# Nanobody design review: a Bacteroidales nucleotidyl transferase domain

The target was a polymerase nucleotidyl transferase domain-containing protein from Bacteroidales.

Target sequence: MRHTEIIKDIRKKLQQFPPQVMAILYGSEARGDARPDSDIDLLILVNRENITEQERQDIMNPLFEVEYETGVLINPIVLLEKQWGKVVTPFYENVMKEGIVL

Starting nanobody, numbered sequentially along the chain: EVQLVESGGGLVQPGGSLRLSCAASGRTISNFNMAWYRQAPGKGRELVAGIFVLRGTEYADSVKGRFTISRDNAKNTLYLQMNSLRPEDTAVYYCAASEGGTRLADLDIPENYDYWGQGTLVTVSS

The predicted pose of the binder on its target:
């Protein structure tokens, strides 16, 4: 994990949403082969029946702040937790194999 | 900081049942990875059952169908219902908790758990 301090900041900012929000690091940072300019790939699972656009923005805005402050791109994917794993895709398999819960 | 205290161990005959409890204090454990491990004399700790983030409940093959792990978030307590007990189930049983920072694939590895109880002895003997 290359961007350890940035990832700690992301974790801290997302702590304002528990238990309804779970963040999972995947991609090069989770695999351990990230470069200094690599993006930070996050899967964000929301434990609700539905999510409004305002709730989505409330989750995303702290991440945009970190991206702005650090210059490192953060690529979040926001999904409902109830949908995670209903279809087993290569993406699902990779996240479950290499993902790190923040 | 989390403190875990196990209870419910004791002496029971083969075929009997026990329910172990693990009371957590300090913080709410509703979003933690939680597991029961056991250790027989002279052996390493082995996973008995876990409630794992995104993986659900998992059981060691040796206890599957006989043991049930559950969590009561209102009581901040983890349980292990042990039925059809056998002499080979004799061990000290430990409750363990981990908040995060662990690979999803590694949630069954005891070194990844931050908090442990002191254990409760279960003896199954005729």
């Amino acid at each position: 994990m290359r961007h350890t301090e940035i990832i700690k900041d992301i974790r801290k900012k997302l702590q304002q949403f528990p238990p309804q929000v779970m963040a999972i690091l995947y991609g090069s940072e989770a695999r351990g082969d990230a470069r200094p300019d690599s993006d930070i790939d996050l899967l964000i699972l929301v434990n609700r029946e539905n999510i409004t656009e305002q709730e989505r923005q409330d989750i995303m805005n702290p991440l945009f702040e970190v991206e702005y402050e650090t210059g490192v791109l953060i690529n979040p994917i926001v999904l409902l937790e109830k949908q995670w794993g209903k279809v087993v895709t290569p993406f699902y398999e990779n996240v479950m194999k290499e993902g790190i819960v923040l | 900081e989390v403190q875990l205290v196990e209870s419910g161990g004791g002496l029971v005959q083969p075929g009997g049942s026990l329910r172990l409890s693990c009371a957590a204090s300090g913080r709410t454990i509703s979003n933690f990875n939680m597991a029961w491990y056991r250790q027989a004399p002279g052996k390493g700790r082995e996973l008995v059952a876990g409630i794992f983030v995104l993986r659900g409940t998992e059981y060691a093959d040796s206890v599957k169908g006989r043991f049930t792990i559950s969590r009561d978030n209102a009581k901040n307590t983890l349980y292990l219902q042990m039925n059809s007990l056998r002499p080979e189930d004799t061990a000290v049983y430990y409750c363990a908790a981990s908040e995060g920072g662990t690979r999803l694939a590694d949630l069954d590895i005891p070194e990844n758990y931050d908090y442990w109880g002191q254990g409760t002895l279960v003896t199954v003997s005729s």

Every structure and binding outcome here was computed rather than measured.

## Step 1: E99→D

Binder E99, in CDR3, only grazed target R11. Once it became aspartate, the binder was predicted to grip about as tightly as the starting design, which remained the current lead. D99 formed a salt bridge and a backbone hydrogen bond with R11, so the contacts did not explain the lack of gain.

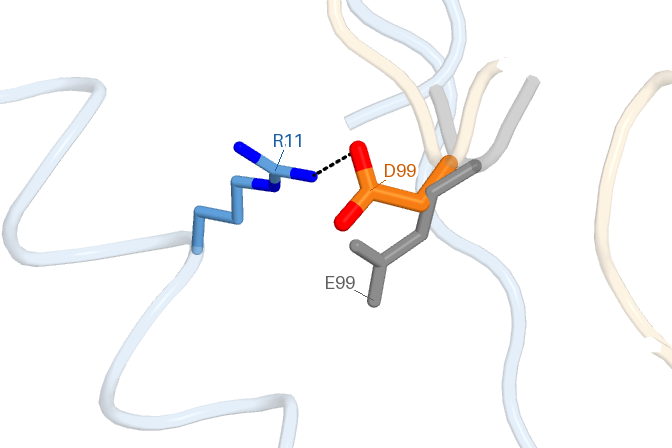
E99→D beside target R11, with the old side chain in gray, the new one in orange and the target in blue. Only one of the repeated predictions is pictured each time, with dashes for its possible hydrogen bonds; only those that persist from model to model count as bonds in the text.

## Step 2: R103→Y

In CDR3, R103 lay against target I100 and hydrogen-bonded to the backbone of target A30. Tyrosine produced looser predicted binding than the current lead. No reliable pose emerged, but a rigid ring probably could not reproduce arginine's long reach to that backbone.

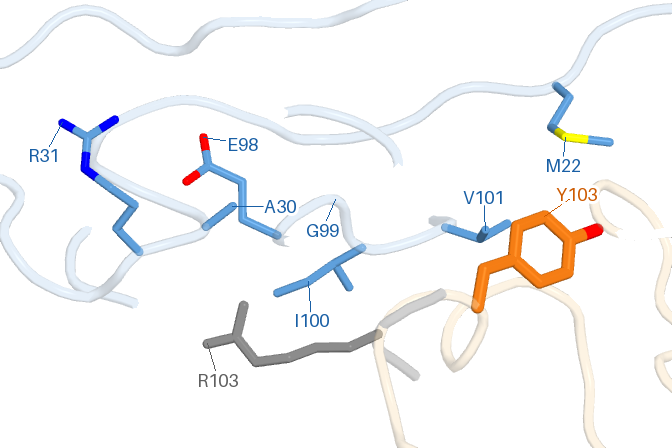
R103→Y overlaid on the earlier pose, near target A30, E98 and I100.

## Step 3: E99→Q, L104→N

Binder E99 brushed target R11, while L104 in CDR3 rested on target M96 and V101 and paired its backbone with target G99. With both replacements, the modelled complex was far less stable. Its geometry was uncertain. A polar amide on a hydrophobic patch made N104 the likelier cause, though it was not tested alone.

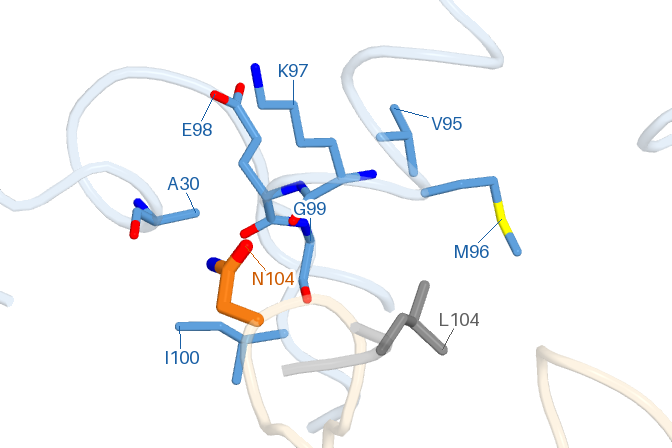
L104→N overlaid on the earlier pose, near target V95, M96 and G99.

## Step 4: L54→A, R55→T

In CDR2, L54 nestled among target M22, I24, L45 and W84, and R55 skimmed target M96. Once both were replaced, the binder was expected to grip far more loosely than the current lead. It could not be placed with confidence. Alanine plausibly left the hydrophobic cluster unfilled, although losing R55 may also have mattered.

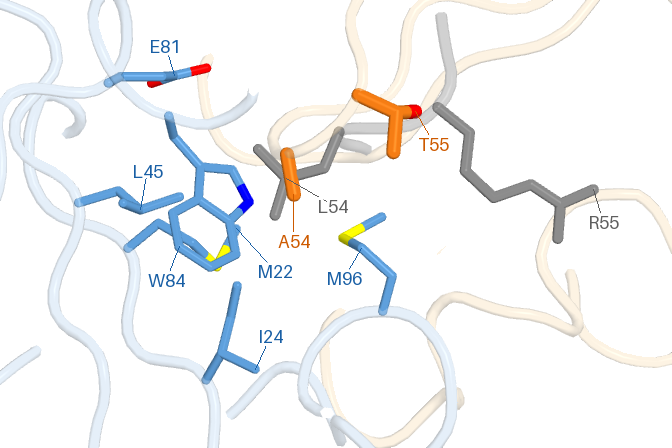
L54→A and R55→T with target M22, I24, L45, W84 and M96.

## Step 5: T102→V, R103→F, L104→N, A105→P

Within this CDR3 stretch, R103 engaged target A30 and I100, and L104 engaged target M96, G99 and V101. On either side, T102 lightly touched target G99 through V101, and A105 grazed target M96 and K97. The replacements produced much looser predicted binding, with no dependable pose. Lost hydrogen bonding, lost hydrophobic packing and proline's constraint on the loop were all possible causes.

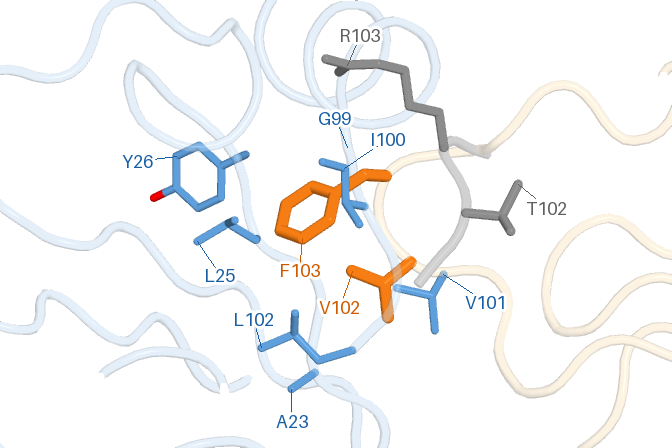
R103→F and T102→V overlaid on the earlier pose, near target G99 through L102.

## Step 6: L104→I

Binder L104 sat on target M96 and V101, its backbone bonded to target G99. With isoleucine there, the complex was predicted to be more stable, and this design became the current lead. I104 kept those contacts and added packing against G99. Branching closer to the backbone may have fitted the surface better, at least in this version of the binder.

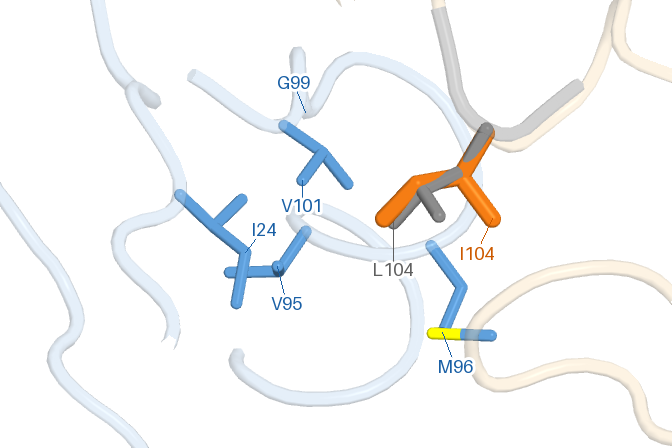
L104→I among target I24, V95, M96, G99 and V101.

## Step 7: T102→K, A105→Y

In the current lead, T102 skimmed target G99 through V101, and A105 leaned on target K97. Once both were replaced, the predicted grip was far looser. No trustworthy pose was found, but two much larger side chains may have crowded the loop where it ran along the target.

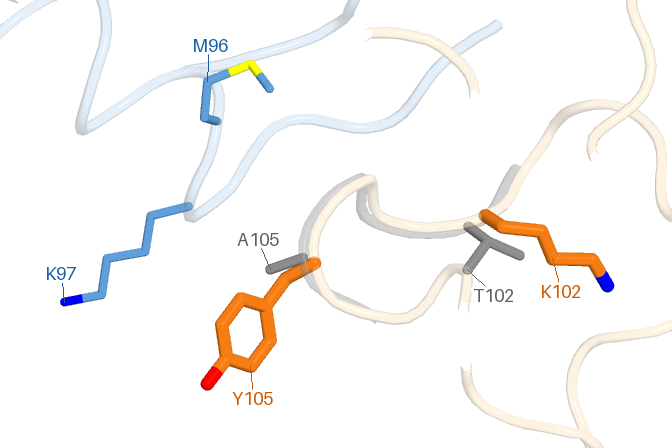
T102→K and A105→Y with target M96 and K97.

## Step 8: N33→S, E99→D

N33, in CDR1, had no lasting target contact, and binder E99 still only brushed target R11. The pair produced tighter predicted binding, and both replacements were carried forward.

S33 also made no lasting contact, while D99 again formed its salt bridge and backbone hydrogen bond with R11. Elsewhere, binder N31 gained packing on target P19 and a hydrogen bond to its backbone, and binder L54 regained packing on target W84. Since E99→D alone had been neutral in the starting design, S33 may have helped indirectly, or D99 may have needed the altered surroundings.

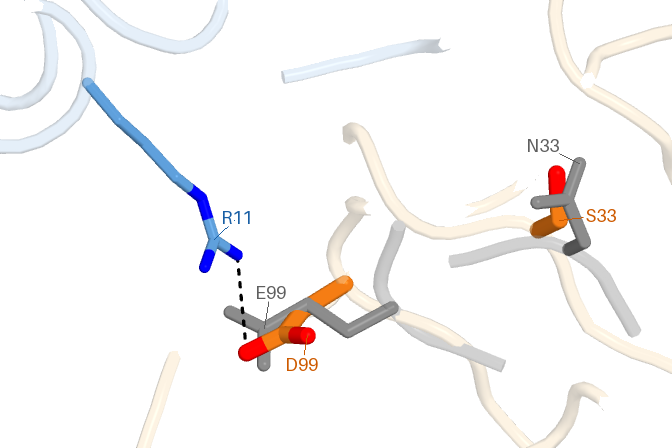
E99→D and N33→S, shown with target R11.

## Step 9: G100→P, G101→S, T102→S, I104→V

Binder G100 grazed target R11, V101 and L102, and the backbones of binder G101 and T102 bonded to target V101. Binder I104 covered target I24, M96, G99 and V101. With all four replaced, the modelled complex was far less stable and its pose uncertain. Proline may have distorted the backbone pairing, and valine may have underfilled the hydrophobic patch.

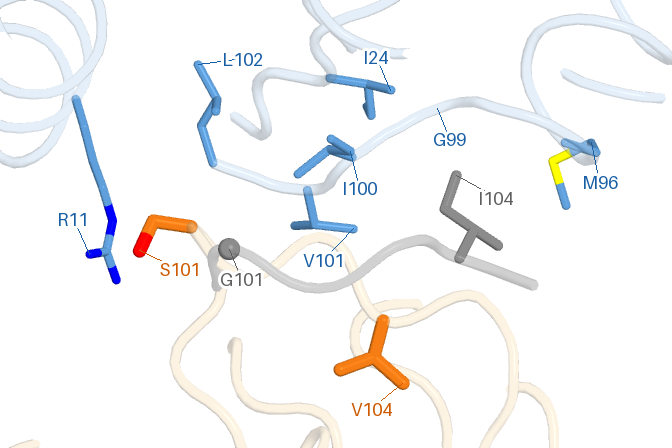
I104→V and G101→S overlaid on the earlier pose, near target R11, I24, M96 and V101.

## Step 10: S30→D, V53→W, T102→L, R103→H

S30 in CDR1 brushed target P19, and V53 in CDR2 rested on target M22. Binder T102 paired with target V101, while R103 lay on target I100 and bonded to the backbones of target A30 and E98. Once these were replaced, the binder was expected to grip far more loosely.

D30 stayed peripheral, W53 contacted target M22 and V101, and binder L102 kept the backbone pairing. H103 retained target E98 and I100 but lost the bond to A30. Histidine's shorter reach probably contributed, though the contacts did not clearly explain so large a drop.

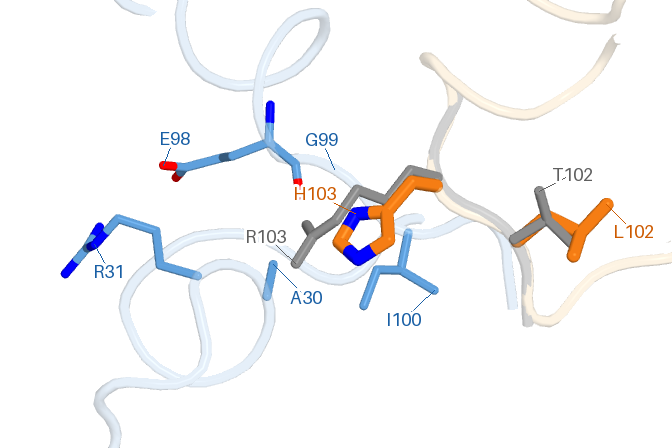
R103→H and T102→L with target A30, E98 and I100.

## Step 11: I104→L

Binder I104 contacted target I24, M96, G99 and V101. Restoring leucine produced roughly equivalent predicted binding, so the current lead kept isoleucine. L104 held the backbone bond to G99 and traded packing on that residue for target V95. Isoleucine's earlier advantage thus appeared to depend on the rest of the binder.

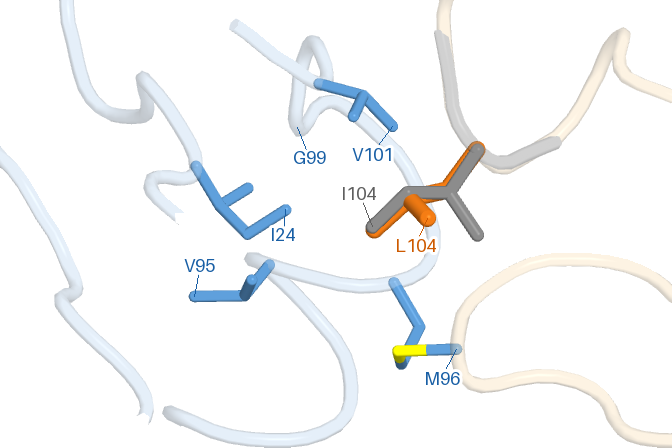
I104→L among target I24, V95, M96, G99 and V101.

## Step 12: L54→F, T102→A, I104→L, A105→Y

Binder L54 sat among target M22, I24, L45, W84 and M96. In CDR3, T102 and I104 paired with target V101 and G99, and A105 skimmed target M96 and K97. With the four replacements, the complex was predicted to be far less stable.

F54 gained target A23 but lost W84 and M96, and binder N31 picked up target M22. The replaced CDR3 positions kept their contacts. A poor fit of the aromatic ring was plausible, but A102 and Y105 could not be excluded.

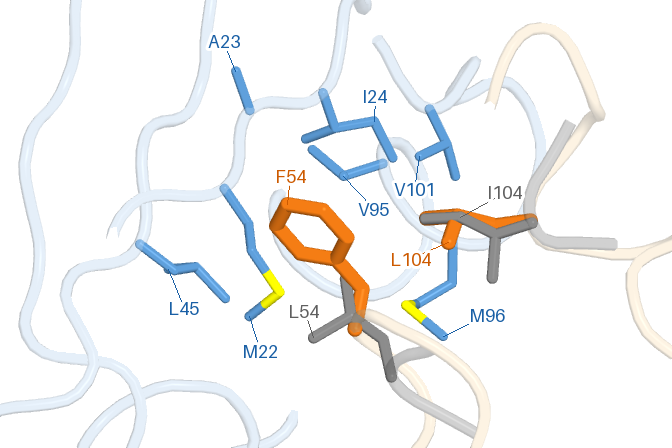
L54→F and I104→L with target M22, A23, I24, L45 and M96.

## Step 13: D99→W

Binder D99 held target R11 through a salt bridge and a backbone hydrogen bond. Once tryptophan took its place, the predicted grip was looser than the current lead's. W99 lost both interactions and merely grazed R11, suggesting that a small acid suited this arginine better than a bulky neutral ring.

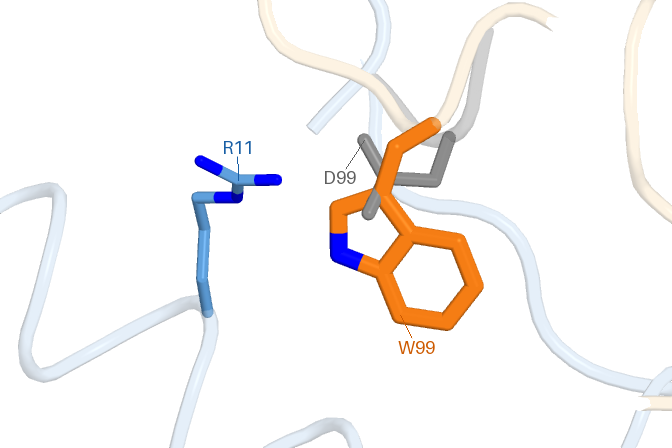
D99→W beside target R11.

## Step 14: F32→S, S98→T, G101→L, L107→Q

Binder G101 paired its backbone with target V101, whereas F32 in CDR1 and S98 and L107 in CDR3 had no persistent target contact. Together, the replacements produced tighter predicted binding, and all four entered the current lead.

L101 kept the backbone bond and added packing on target K8 and L102, while the other three still made no lasting contact. Binder N31 shifted from target P19 to bond with the backbone of target V21 and rest on M22. Leucine's added nonpolar contact was a likely contributor, although no variant isolated it.

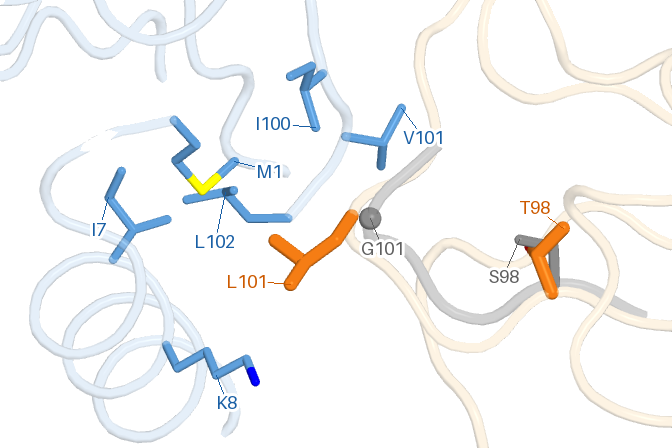
G101→L and S98→T with target K8, V101 and L102.

## Step 15: R55→L, D99→S, G100→A, I104→V

Binder R55 brushed target M96, and G100 brushed target R11, V101 and L102. Binder D99 was salt-bridged to R11, and I104 lay on target I24, M96 and G99. With these replaced, the modelled complex was far less stable and had no reliable pose. Removing the acid, restricting a flexible glycine and shortening a hydrophobic side chain could each have played a part.

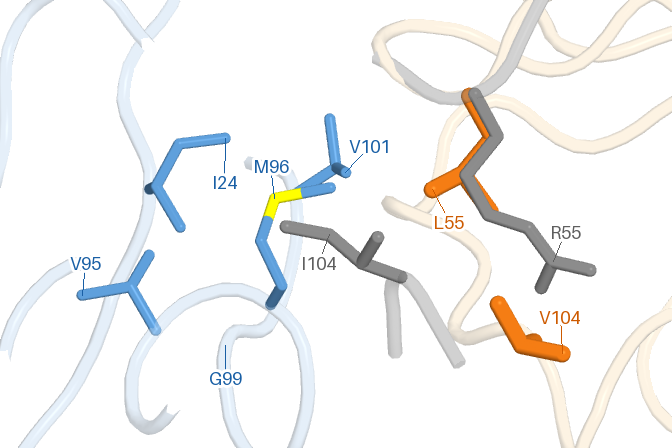
I104→V and R55→L overlaid on the earlier pose, near target I24, M96 and G99.

## Step 16: N31→M, L54→I

Binder N31 bonded to the backbone of target V21 and touched M22, while L54 occupied the cluster of target M22, I24, L45, W84 and M96. Once both were replaced, the binder was expected to grip more loosely. I54 kept the same partners, but M31 made no lasting contact, and binder D99 lost its salt bridge to target R11. The missing polar interactions were the likeliest explanation, though isoleucine's shape may also have mattered.

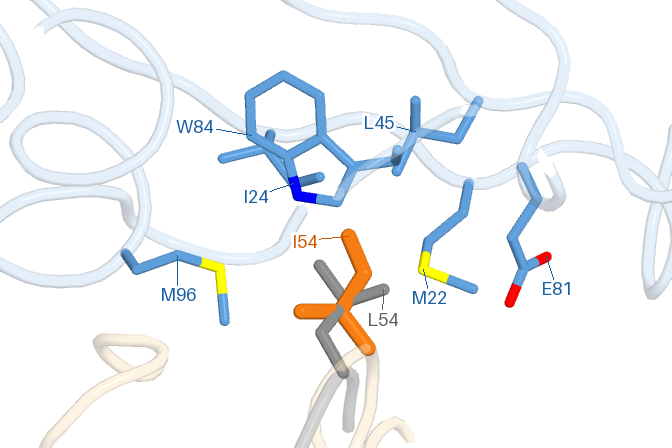
L54→I among target M22, I24, L45, W84 and M96.

## Step 17: L101→M

Binder L101 rested on target K8 and L102 and paired with target V101. Methionine produced about equivalent predicted binding, so leucine stayed. M101 also reached target M1 and R11 but lost the backbone bond, and these effects may have cancelled.

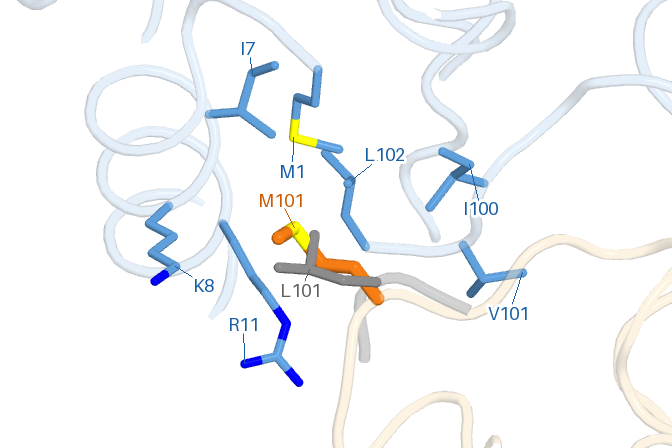
L101→M with target M1, K8, R11, V101 and L102.

## The resulting design

The best design came from step 14 and carried F32→S, N33→S, S98→T, E99→D, G101→L, L104→I and L107→Q. It was predicted to bind far more tightly than the starting nanobody, with a confidently modelled interface.

Final sequence: EVQLVESGGGLVQPGGSLRLSCAASGRTISNSSMAWYRQAPGKGRELVAGIFVLRGTEYADSVKGRFTISRDNAKNTLYLQMNSLRPEDTAVYYCAATDGLTRIADQDIPENYDYWGQGTLVTVSS

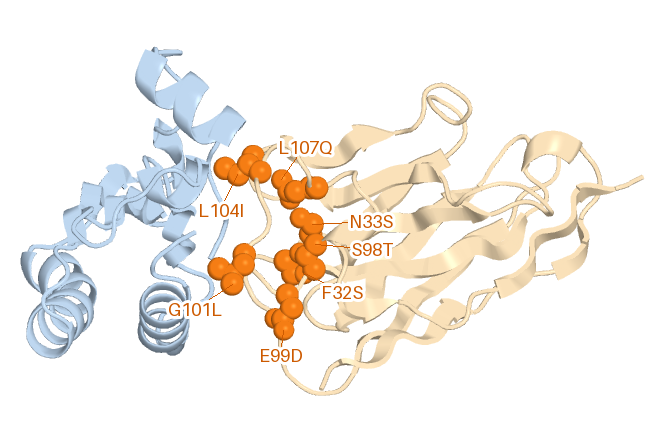
The whole final complex, with the target in pale blue, the binder in pale orange and side chains that differ from the start as orange spheres.

## What this target wants from a binder

The predictions favored a CDR3 that paired backbone to backbone with target G99 and V101 through binder positions 101, 102 and 104. Along it, they preferred leucine or methionine at 101 against target K8 and L102, arginine at 103 to reach the backbones of target A30 and E98, and isoleucine or leucine at 104 against target I24 and M96.

In CDR2, the favored arrangement placed leucine at 54 among target M22, I24, L45, W84 and M96, with binder V53 alongside. Polar support came from binder N31 at the backbone of target V21 and from binder D99 at target R11.

The predictions disfavored tyrosine at binder position 103 and tryptophan at 99. Other warnings came only from combined replacements and were less certain: alanine or phenylalanine at 54, asparagine or valine at 104, tyrosine or proline at 105, and the loss of binder N31, R55, G100 or T102.